Shaping a nanobody against an archaeal inosine-5-monophosphate dehydrogenase

A leucine sits on a short helix of the target, with a lysine on one side and an isoleucine on the other. It is the centre of a site that mixes greasy side chains, positive charges and a stretch of loop backbone. The target is inosine-5-monophosphate dehydrogenase from Candidatus Bathyarchaeota, and the sequence used may be just one domain of it. Every structure and binding outcome here comes from computation, and none from experiment.

Target sequence: MFVKDVMTSPVVTLDEHVTSNEVANVMAEKALGCVIITNKTGKPLGIITERDLVQRVLAKNLVPSNVKAKLIMTSPLVTISPNATVTDAAKQMNSLNIRRLGVVYKGSLRGIVTSKDVLGVMPELIEIIQEKTMISCVTEINQNPDVDSSLSGYCDQCDVYSENLKLVNGENICEECQSDLGD

Starting nanobody: QVQLQESGGGLVQAGGSLRLSCAASGSSIRNYAAGWYRQAPGKEREFVATIDDDGNTAYADSVKGRFTISRDNAKNTVYLQMNSLKPEDTAVYYCAVDRGGRSAVDFENGYWGQGTQVTVSS

Predicted complex (target, then binder):
């Protein structure tokens, strides 16, 4: 299970110089719990959540139109690769005591992943492990001889159609993405 | 490590002015947000003002128009000019500098000074 499989994408971003009320308006209009804050070149700088607006603007009795996003964002934004595992994300969140990671690939912001996203897939991971264990126990006697290591469909990592998918950690991954993982 | 030392507090009559200084030592603070908080007797510590590395500022509504935060990076120092002081401004004033991972208005994990007493008599 990879970060790209559980992340929120696309991510709404706002410039560091917008006001807190502009952030709140975007969150309300698009029904978002958070936004990423960028500089003028699009580099991700930090994150603002609904809780941040409450705690850093309203609870401090600040006028939102007078407070720039840069002042209230959580900075710096900690990042992870979309090709990292959900376990890697959980480890990084725990070691840094944070609940959110920006997902960046080749300098580009691709999404955001939260501790809730990681916990939300724990039941599915347990079920996959149980199914593999049962298949392994039966494989030597009742193995289907037509088990093929290639599949047709859309790659779970890059969403490109492939006729040669392989199941990697419960996901259908194309040849090109398999090569990227191996680096 | 950063150490912060406040100065400039004292007793002043209502309507008067004070200038607080926060001298930082150990490391440069030019790349970090700095701010002032205050705590009156029997109350929780409250935000007063902040200034980030780019000079963007924010003020609590109760002090806006009367207080001005500034910084002099060459002296590694942050200032709070307090004008038109009121008895309700009486508090211990704390300087803080952000360590990162928080915002310019939330210094919970930042560096803090010892505080300086400001007393405004009616």
């Amino acid at each position: 299970m990879f970060v790209k499989d559980v992340m929120t994408s696309p991510v709404v971003t706002l410039d560091e110089h917008v006001t807190s009320n502009e952030v709140a308006n975007v969150m309300a209009e698009k029904a978002l719990g958070c936004v990423i804050i960028t500089n003028k070149t699009g580099k991700p700088l930090g994150i603002i959540t609904e809780r941040d607006l409450v705690q850093r603007v309203l609870a401090k009795n600040l006028v939102p139109s007078n407070v720039k996003a840069k002042l209230i964002m959580t900075s710096p934004l900690v990042t992870i690769s979309p090709n990292a595992t959900v376990t890697d994300a959980a480890k990084q969140m725990n070691s840094l005591n944070i609940r959110r990671l920006g997902v960046v690939y080749k300098g580009s912001l691709r999404g955001i992943v939260t501790s809730k996203d990681v916990l939300g897939v724990m039941p599915e991971l347990i079920e996959i492990i149980q199914e593999k264990t049962m298949i392994s126990c039966v494989t030597e006697i009742n193995q289907n001889p037509d088990v093929d290591s290639s599949l047709s469909g859309y790659c779970d990592q890059c969403d490109v159609y492939s006729e040669n998918l392989k199941l990697v950690n419960g996901e259908n991954i194309c040849e090109e993405c398999q090569s990227d993982l191996g680096d | 490590q950063v150490q912060l030392q406040e100065s400039g507090g004292g007793l002043v009559q209502a309507g008067g002015s004070l200038r607080l200084s926060c001298a930082a030592s150990g490391s440069s603070i030019r790349n970090y947000a700095a701010g002032w908080y205050r705590q009156a007797p029997g109350k929780e510590r409250e935000f007063v003002a902040t200034i980030d590395d780019d000079g963007n500022t924010a003020y609590a509504d109760s002090v806006k128009g009367r207080f001005t935060i500034s910084r002099d990076n060459a002296k590694n120092t942050v200032y709070l000019q307090m004008n038109s002081l009121k008895p309700e401004d009486t508090a211990v004033y704390y300087c803080a500098v952000d360590r990162g991972g928080r915002s310019a208005v939330d210094f919970e994990n930042g560096y803090w000074g010892q505080g300086t007493q400001v007393t405004v008599s009616s």

Residues are numbered sequentially along each chain, without an antibody numbering scheme. That central leucine is target Leu71. The nanobody's CDR2 loop meets it and offers Asp52, Asp53 and Asp54 to target Lys70, while framework Phe47 rests against target Lys60 and Leu62. The CDR3 loop reaches target Arg56, Lys60, Leu71, Ile72 and Ser75. Each variant is made from, and compared with, the best design so far, called the reference. Substitutions are always in the nanobody.

1. In CDR3, Ser103 hydrogen-bonds to target Arg56 and packs against it and Ile72, while Asp106 forms a salt bridge with the same arginine. What follows from changing Ser103 to Leu and Asp106 to Thr? Prediction: the variant is much less likely to bind, by the model, which finds no reliable placement for it. Lost charge pairing or crowding by the leucine could each be responsible. The starting design remains the reference.

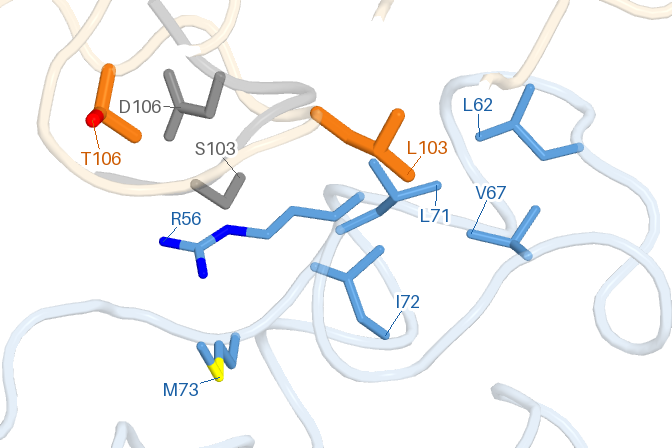
Ser103 to Leu and Asp106 to Thr, laid onto the earlier pose near target Arg56, Leu71 and Ile72, with old side chains gray, new ones orange and target residues blue. Each close-up shows one of several predicted models, with close polar atoms joined by dashes; a bond that most other predictions lack is treated as absent in the text.

2. Ala58 in CDR2 only grazes target Leu71, and Ser103 lies against target Arg56 and Ile72. How does the design fare with Ala58 to Phe and Ser103 to Trp? Prediction: the modelled chance of binding falls sharply, and no convincing complex forms. One or both rings may be too large for the space available, and neither is kept.

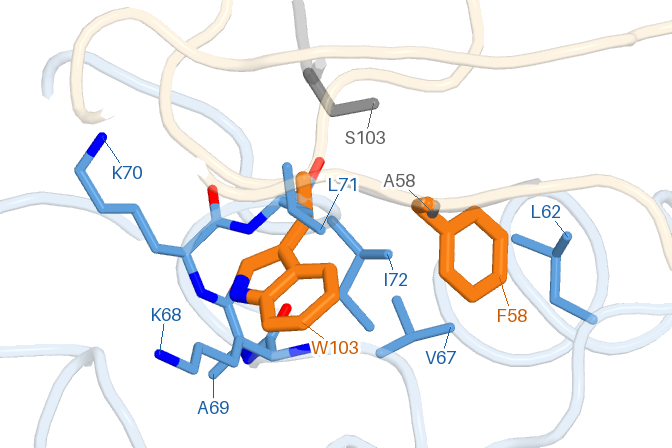
Ala58 to Phe and Ser103 to Trp, laid onto the earlier pose near target Leu62, Val67, Leu71 and Ile72.

3. Arg102 in CDR3 lies close to target Arg56, which is also positively charged. What does Arg102 to Ser do? Prediction: by the model, this variant is more likely to bind, and it becomes the reference. Ser102 makes a backbone-to-backbone hydrogen bond with target Ser75, although nanobody Val105 loses its backbone hydrogen bond to target Lys60. Removing the repulsion probably lets the loop settle against the target's backbone.

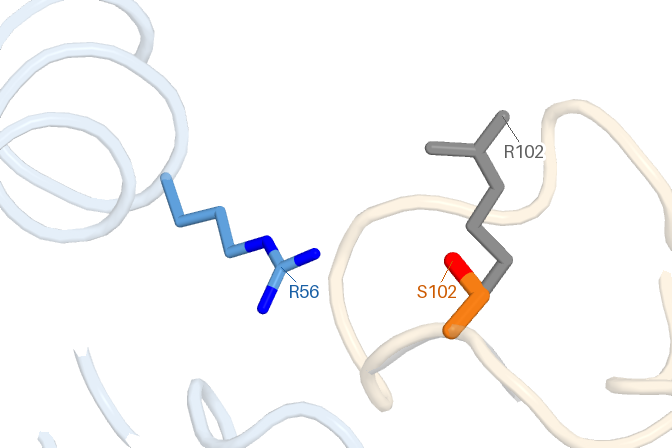
Arg102 to Ser, beside target Arg56.

4. Next door, Gly101 also pairs its backbone with that of target Ser75. What is the effect of Gly101 to Arg? Prediction: binding becomes less likely in the model, so the glycine stays. Arg101 packs on target Val78, and nanobody Asn31 and Arg99 pick up a hydrogen bond and a salt bridge, respectively, with target Asp156. However, positions 101 and 102 both lose their bonds to Ser75, which seems to outweigh the new contacts.

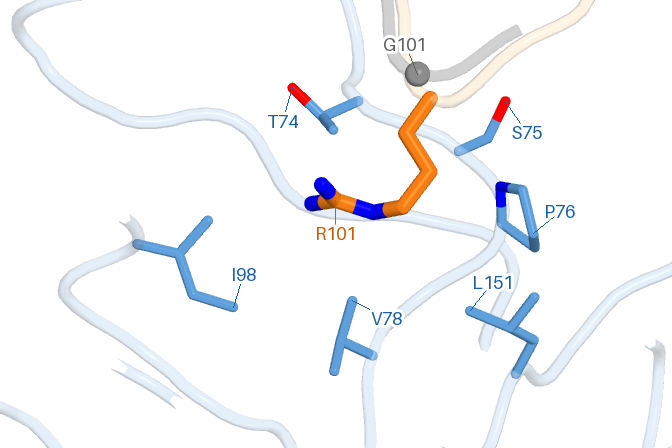
Gly101 to Arg near target Ser75, Pro76 and Val78, with the old binder laid onto the new pose.

5. Valine is smaller than arginine and uncharged. How does Gly101 to Val play out at this same contact with target Ser75? Prediction: the model rates the variant less likely to bind than the reference, which is unchanged. Val101 packs on target Val78 and nanobody Val105 gains contact with target Ile72, but the backbone bond from position 101 is gone. Glycine, having no side chain, may allow a closeness or backbone shape that other residues cannot manage.

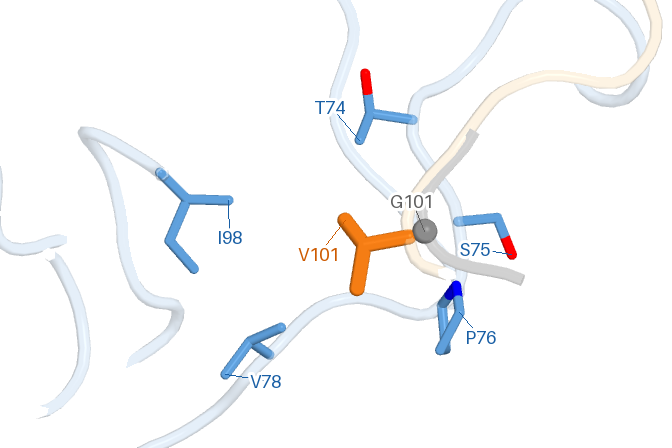
Gly101 to Val, near target Ser75, Pro76 and Val78.

6. Nanobody Asn56 in CDR2 hydrogen-bonds to target Lys68 and packs on Leu71, and Val105 in CDR3 rests on target Arg56 and Lys60. What comes of Asn56 to Leu together with Val105 to Leu? Prediction: the pair makes binding more likely, by the model, and both pass into the new reference. Leu56 trades the hydrogen bond for packing on Lys68 and still touches Leu71. Leu105 keeps the valine's contacts, extends to target Leu62 and Leu71, and regains the backbone hydrogen bond to Lys60. Nanobody Asp54 also no longer sits close to the like charge of target Glu16. Better coverage of the greasy patch is a plausible reason, though the credit cannot be divided between the leucines.

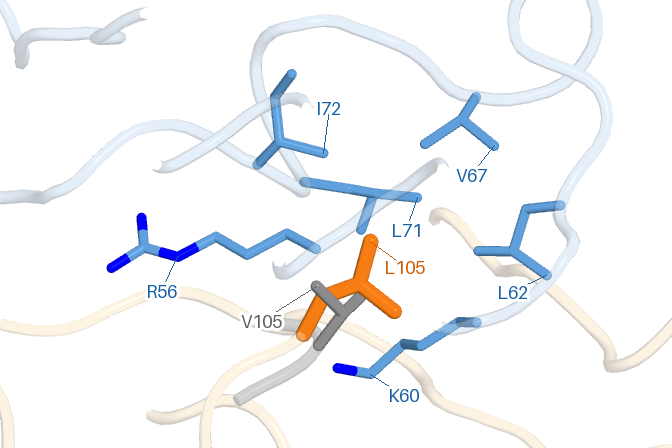
Val105 to Leu, among target Arg56, Lys60, Leu62 and Leu71.

7. Ser102 holds the backbone of target Ser75, and Leu105 lies across target Arg56, Lys60, Leu62 and Leu71. Where do Ser102 to Phe and Leu105 to Asp lead? Prediction: this variant is far less likely to bind, with no trustworthy modelled arrangement, and it is dropped. Aspartate might seem a match for the nearby positive charges, but burying it against leucines is probably costly. The phenylalanine may contribute too.

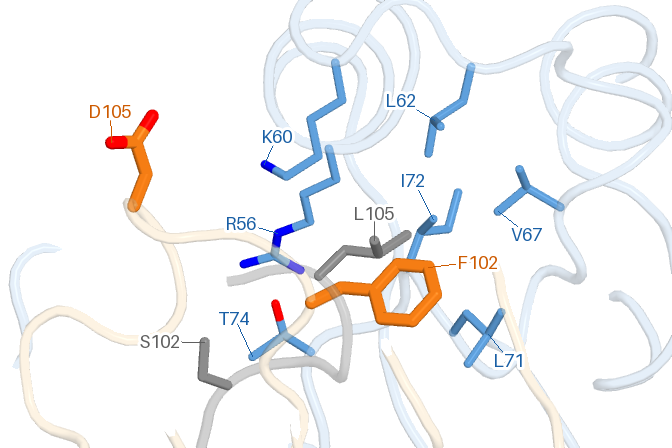
Ser102 to Phe and Leu105 to Asp, laid onto the earlier pose near target Arg56, Lys60, Leu62 and Leu71.

8. Gly101 bonds to the backbone of target Ser75, while Asp106 packs on target Arg56 and pairs with its charge. What happens with Gly101 to Pro and Asp106 to Gly? Prediction: the likelihood of binding drops steeply, and the model cannot settle on a complex. Proline restricts the backbone and has no amide hydrogen to donate, and glycine cannot form a salt bridge. Either could explain the result, and the reference stands.

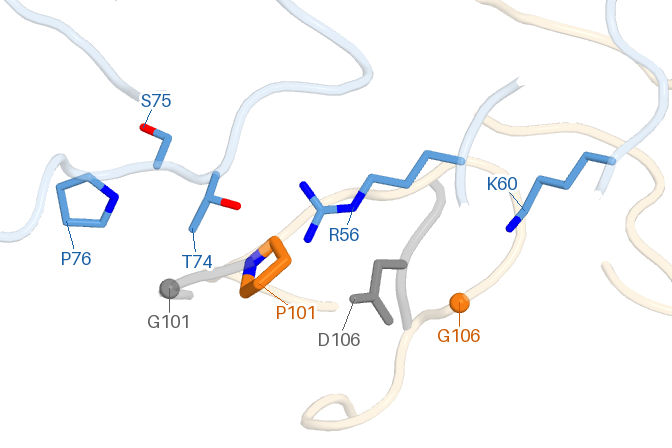
Gly101 to Pro and Asp106 to Gly, laid onto the earlier pose near target Arg56, Ser75 and Pro76.

9. Leu105 sits between target Arg56, Lys60, Leu62 and Leu71, next to the salt bridge from Asp106 to Arg56. How does the design respond to Leu105 to Tyr and Asp106 to Gly? Prediction: it is much less likely to bind, by the model, and lacks a dependable pose, so neither change is retained. Tyrosine may overfill the leucine's space. Each variant lacking Asp106 has fared badly, which hints that its charge matters, but each has carried another substitution.

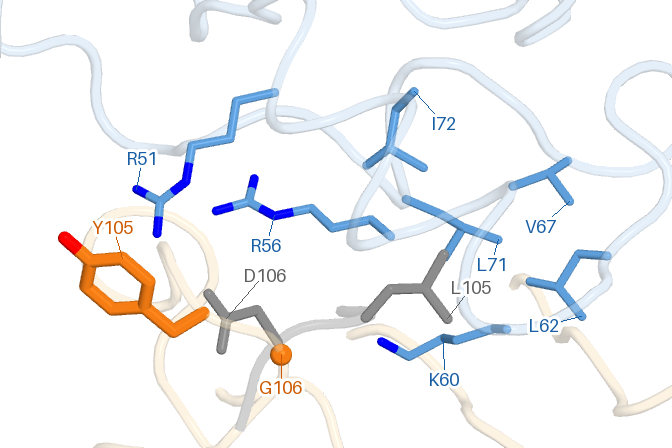
Leu105 to Tyr and Asp106 to Gly, laid onto the earlier pose near target Arg56, Lys60, Leu62 and Leu71.

10. Thr57 and Ala58 in CDR2 make only glancing contact with target Leu71. What results from Thr57 to His and Ala58 to Asp? Prediction: binding is far less likely, with no credible placement in the model, and the reference holds. The slight original contacts do not explain so large an effect. One possibility is that the aspartate brings a charge too near target Leu62 and Val67.

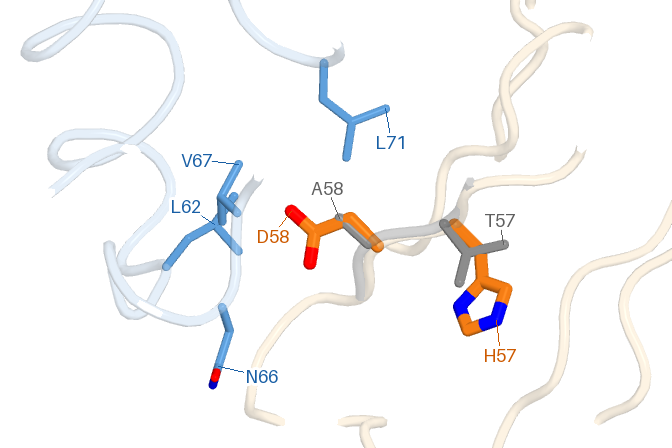
Thr57 to His and Ala58 to Asp, laid onto the earlier pose near target Leu62, Val67 and Leu71.

11. Ala104 in CDR3 packs on target Leu71, and their backbones share a hydrogen bond. What does Ala104 to Met change? Prediction: this single substitution leaves the nanobody much less likely to bind, and the model gives it no firm position. Backbone pairing requires a close approach, which probably leaves room for a methyl group but not for methionine's long chain. The alanine is kept.

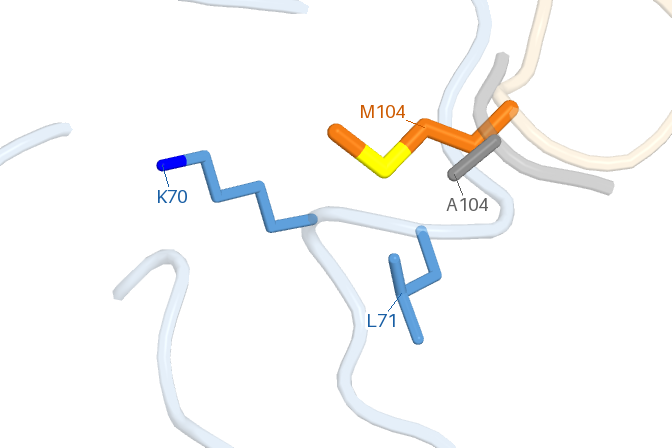
Ala104 to Met, beside target Lys70 and Leu71.

12. Asp52 forms a salt bridge with target Lys70 and packs on Leu71, while Gly101 meets the backbone of target Ser75. What is the outcome of Asp52 to Phe with Gly101 to Leu? Prediction: the modelled prospect of binding is far poorer, and no reliable complex emerges. The variant removes a charge pair and adds bulk where arginine and valine were already unfavorable, so either change may be at fault. Both are discarded.

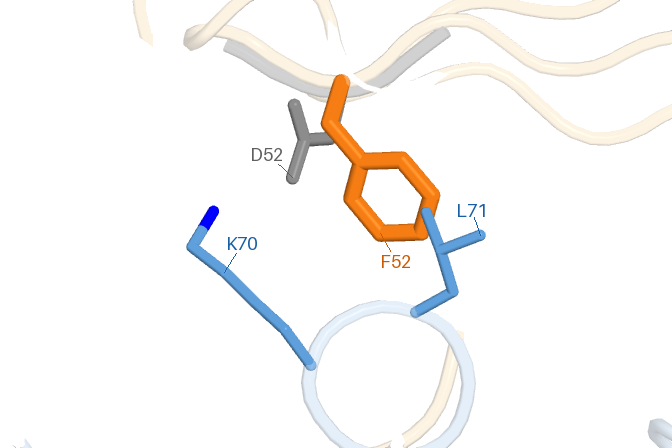
Asp52 to Phe, laid onto the earlier pose beside target Lys70 and Leu71.

13. Gly101 and Ser102 each hydrogen-bond to target Ser75 through the backbone. How do Gly101 to Asp and Ser102 to His affect the design? Prediction: by the model, the variant is much less likely to bind and does not replace the reference. Asp101 merely brushes target Thr74 and Ser75, and His102 brushes Met73 and Ser75. The backbone pairing has gone with little in its place, which probably accounts for the drop.

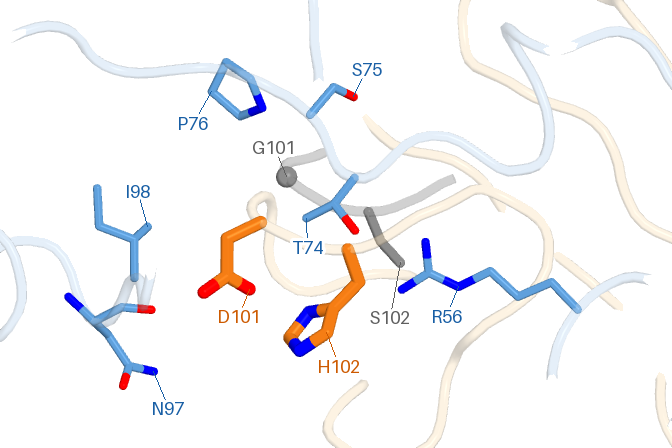
Gly101 to Asp and Ser102 to His, near target Arg56, Thr74, Ser75 and Pro76.

14. In the current reference, Ser103 packs against target Arg56 and Ile72. What does Ser103 to Trp do on its own? Prediction: binding is again far less likely, and the model offers no convincing pose. Tryptophan alone is enough to cause this, so it may also have been enough in variant 2. The space beside Arg56 and Ile72 appears to suit a small residue, and the serine stays.

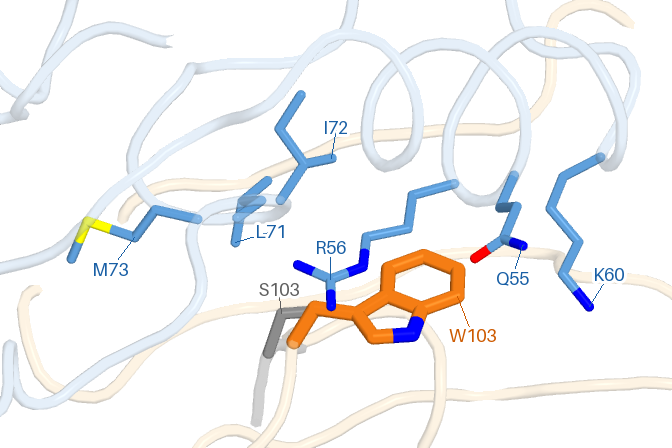
Ser103 to Trp, near target Arg56, Leu71 and Ile72.

15. Ala58 makes only light contact with target Leu71. How does Ala58 to Val compare? Prediction: the model finds this variant less likely to bind, so alanine remains. Val58 does pack on target Leu62 and Val67, and those contacts do not explain the loss. Even modest extra bulk may disturb the fit nearby, a reading consistent with the variants carrying phenylalanine or aspartate here.

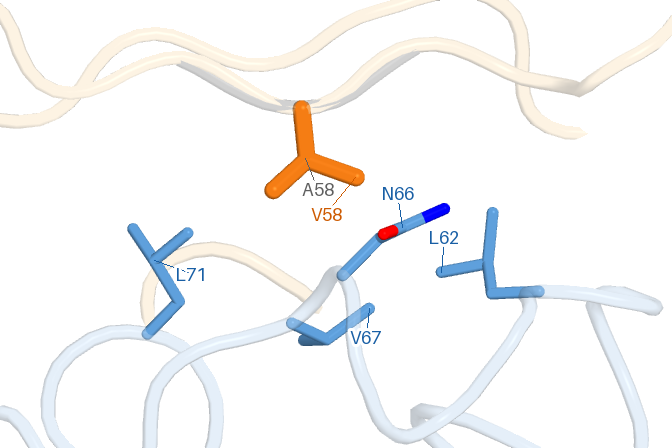
Ala58 to Val near target Leu62, Val67 and Leu71, with the old binder laid onto the new pose.

16. The backbones of Gly101 and Ser102 both pair with target Ser75. What happens with Gly101 to Tyr and Ser102 to Tyr? Prediction: the variant is less likely to bind, by the model, and is set aside. Tyr101 packs on target Pro76 and Val78 but loses the bond to Ser75, whereas Tyr102 keeps its own. Nanobody Ser103 gains hydrogen bonds to the backbone of target Leu71 and Ile72. Position 102 can apparently hold a ring, so the lost glycine is the likelier cause.

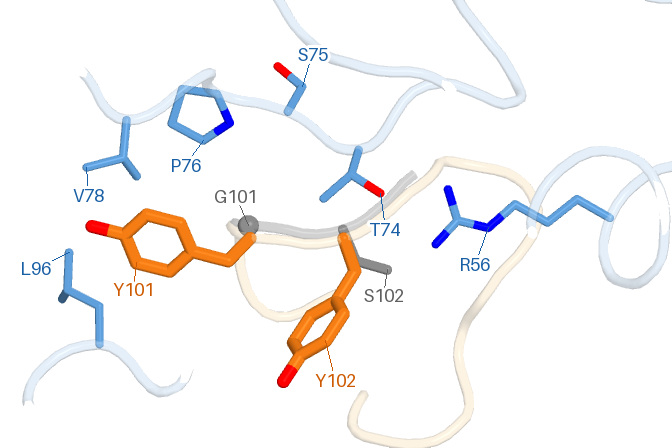
Gly101 to Tyr and Ser102 to Tyr, near target Arg56, Ser75, Pro76 and Val78.

17. Asp52 pairs with target Lys70 and touches Leu71, and Gly101 bonds to target Ser75. What follows from Asp52 to Glu and Gly101 to Tyr? Prediction: the model makes binding much less likely and cannot place the nanobody with confidence, leaving the reference as it is. Tyr101 still allowed a complex in variant 16, so the longer reach of glutamate may fit poorly despite its unchanged charge. That is uncertain, because the two variants also differ at position 102.

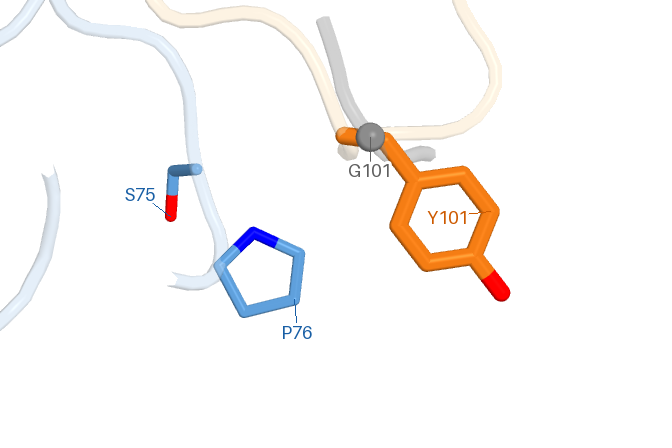
Gly101 to Tyr, laid onto the earlier pose beside target Ser75 and Pro76.

The best design overall is variant 6, which carries Asn56 to Leu, Arg102 to Ser and Val105 to Leu. By the model, it is much more likely to bind than the starting nanobody, although its predicted interface is only moderately certain.

Final nanobody: QVQLQESGGGLVQAGGSLRLSCAASGSSIRNYAAGWYRQAPGKEREFVATIDDDGLTAYADSVKGRFTISRDNAKNTVYLQMNSLKPEDTAVYYCAVDRGGSSALDFENGYWGQGTQVTVSS

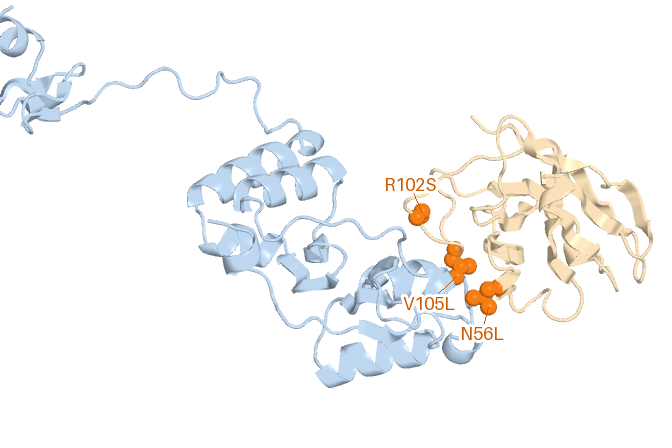
The whole final complex, with the target pale blue, the nanobody pale orange and the side chains that differ from the start as orange spheres.

The predictions favor a binder that covers the target's greasy patch with medium-sized hydrophobic side chains. Leucines at nanobody positions 56 and 105, tested as a pair, meet target Leu71 from CDR2 and CDR3, while Phe47 rests on target Lys60 and Leu62. Around this patch, the favored design keeps Asp52, Asp53 and Asp54 facing target Lys70, and Asp106 facing target Arg56, though none of these was tested alone.

The predictions also favor a CDR3 that can lie close to the target's backbone. That means glycine at 101 and an uncharged residue such as serine at 102 to pair with target Ser75, serine at 103 against target Arg56 and Ile72, and alanine at 104 to pair with target Leu71. They argue against a positive charge at 102, against added bulk at 58, 101, 103 or 104, and, less certainly, against a negative charge on the leucine patch. At this site, extra side-chain contacts do not appear to make up for lost backbone hydrogen bonds.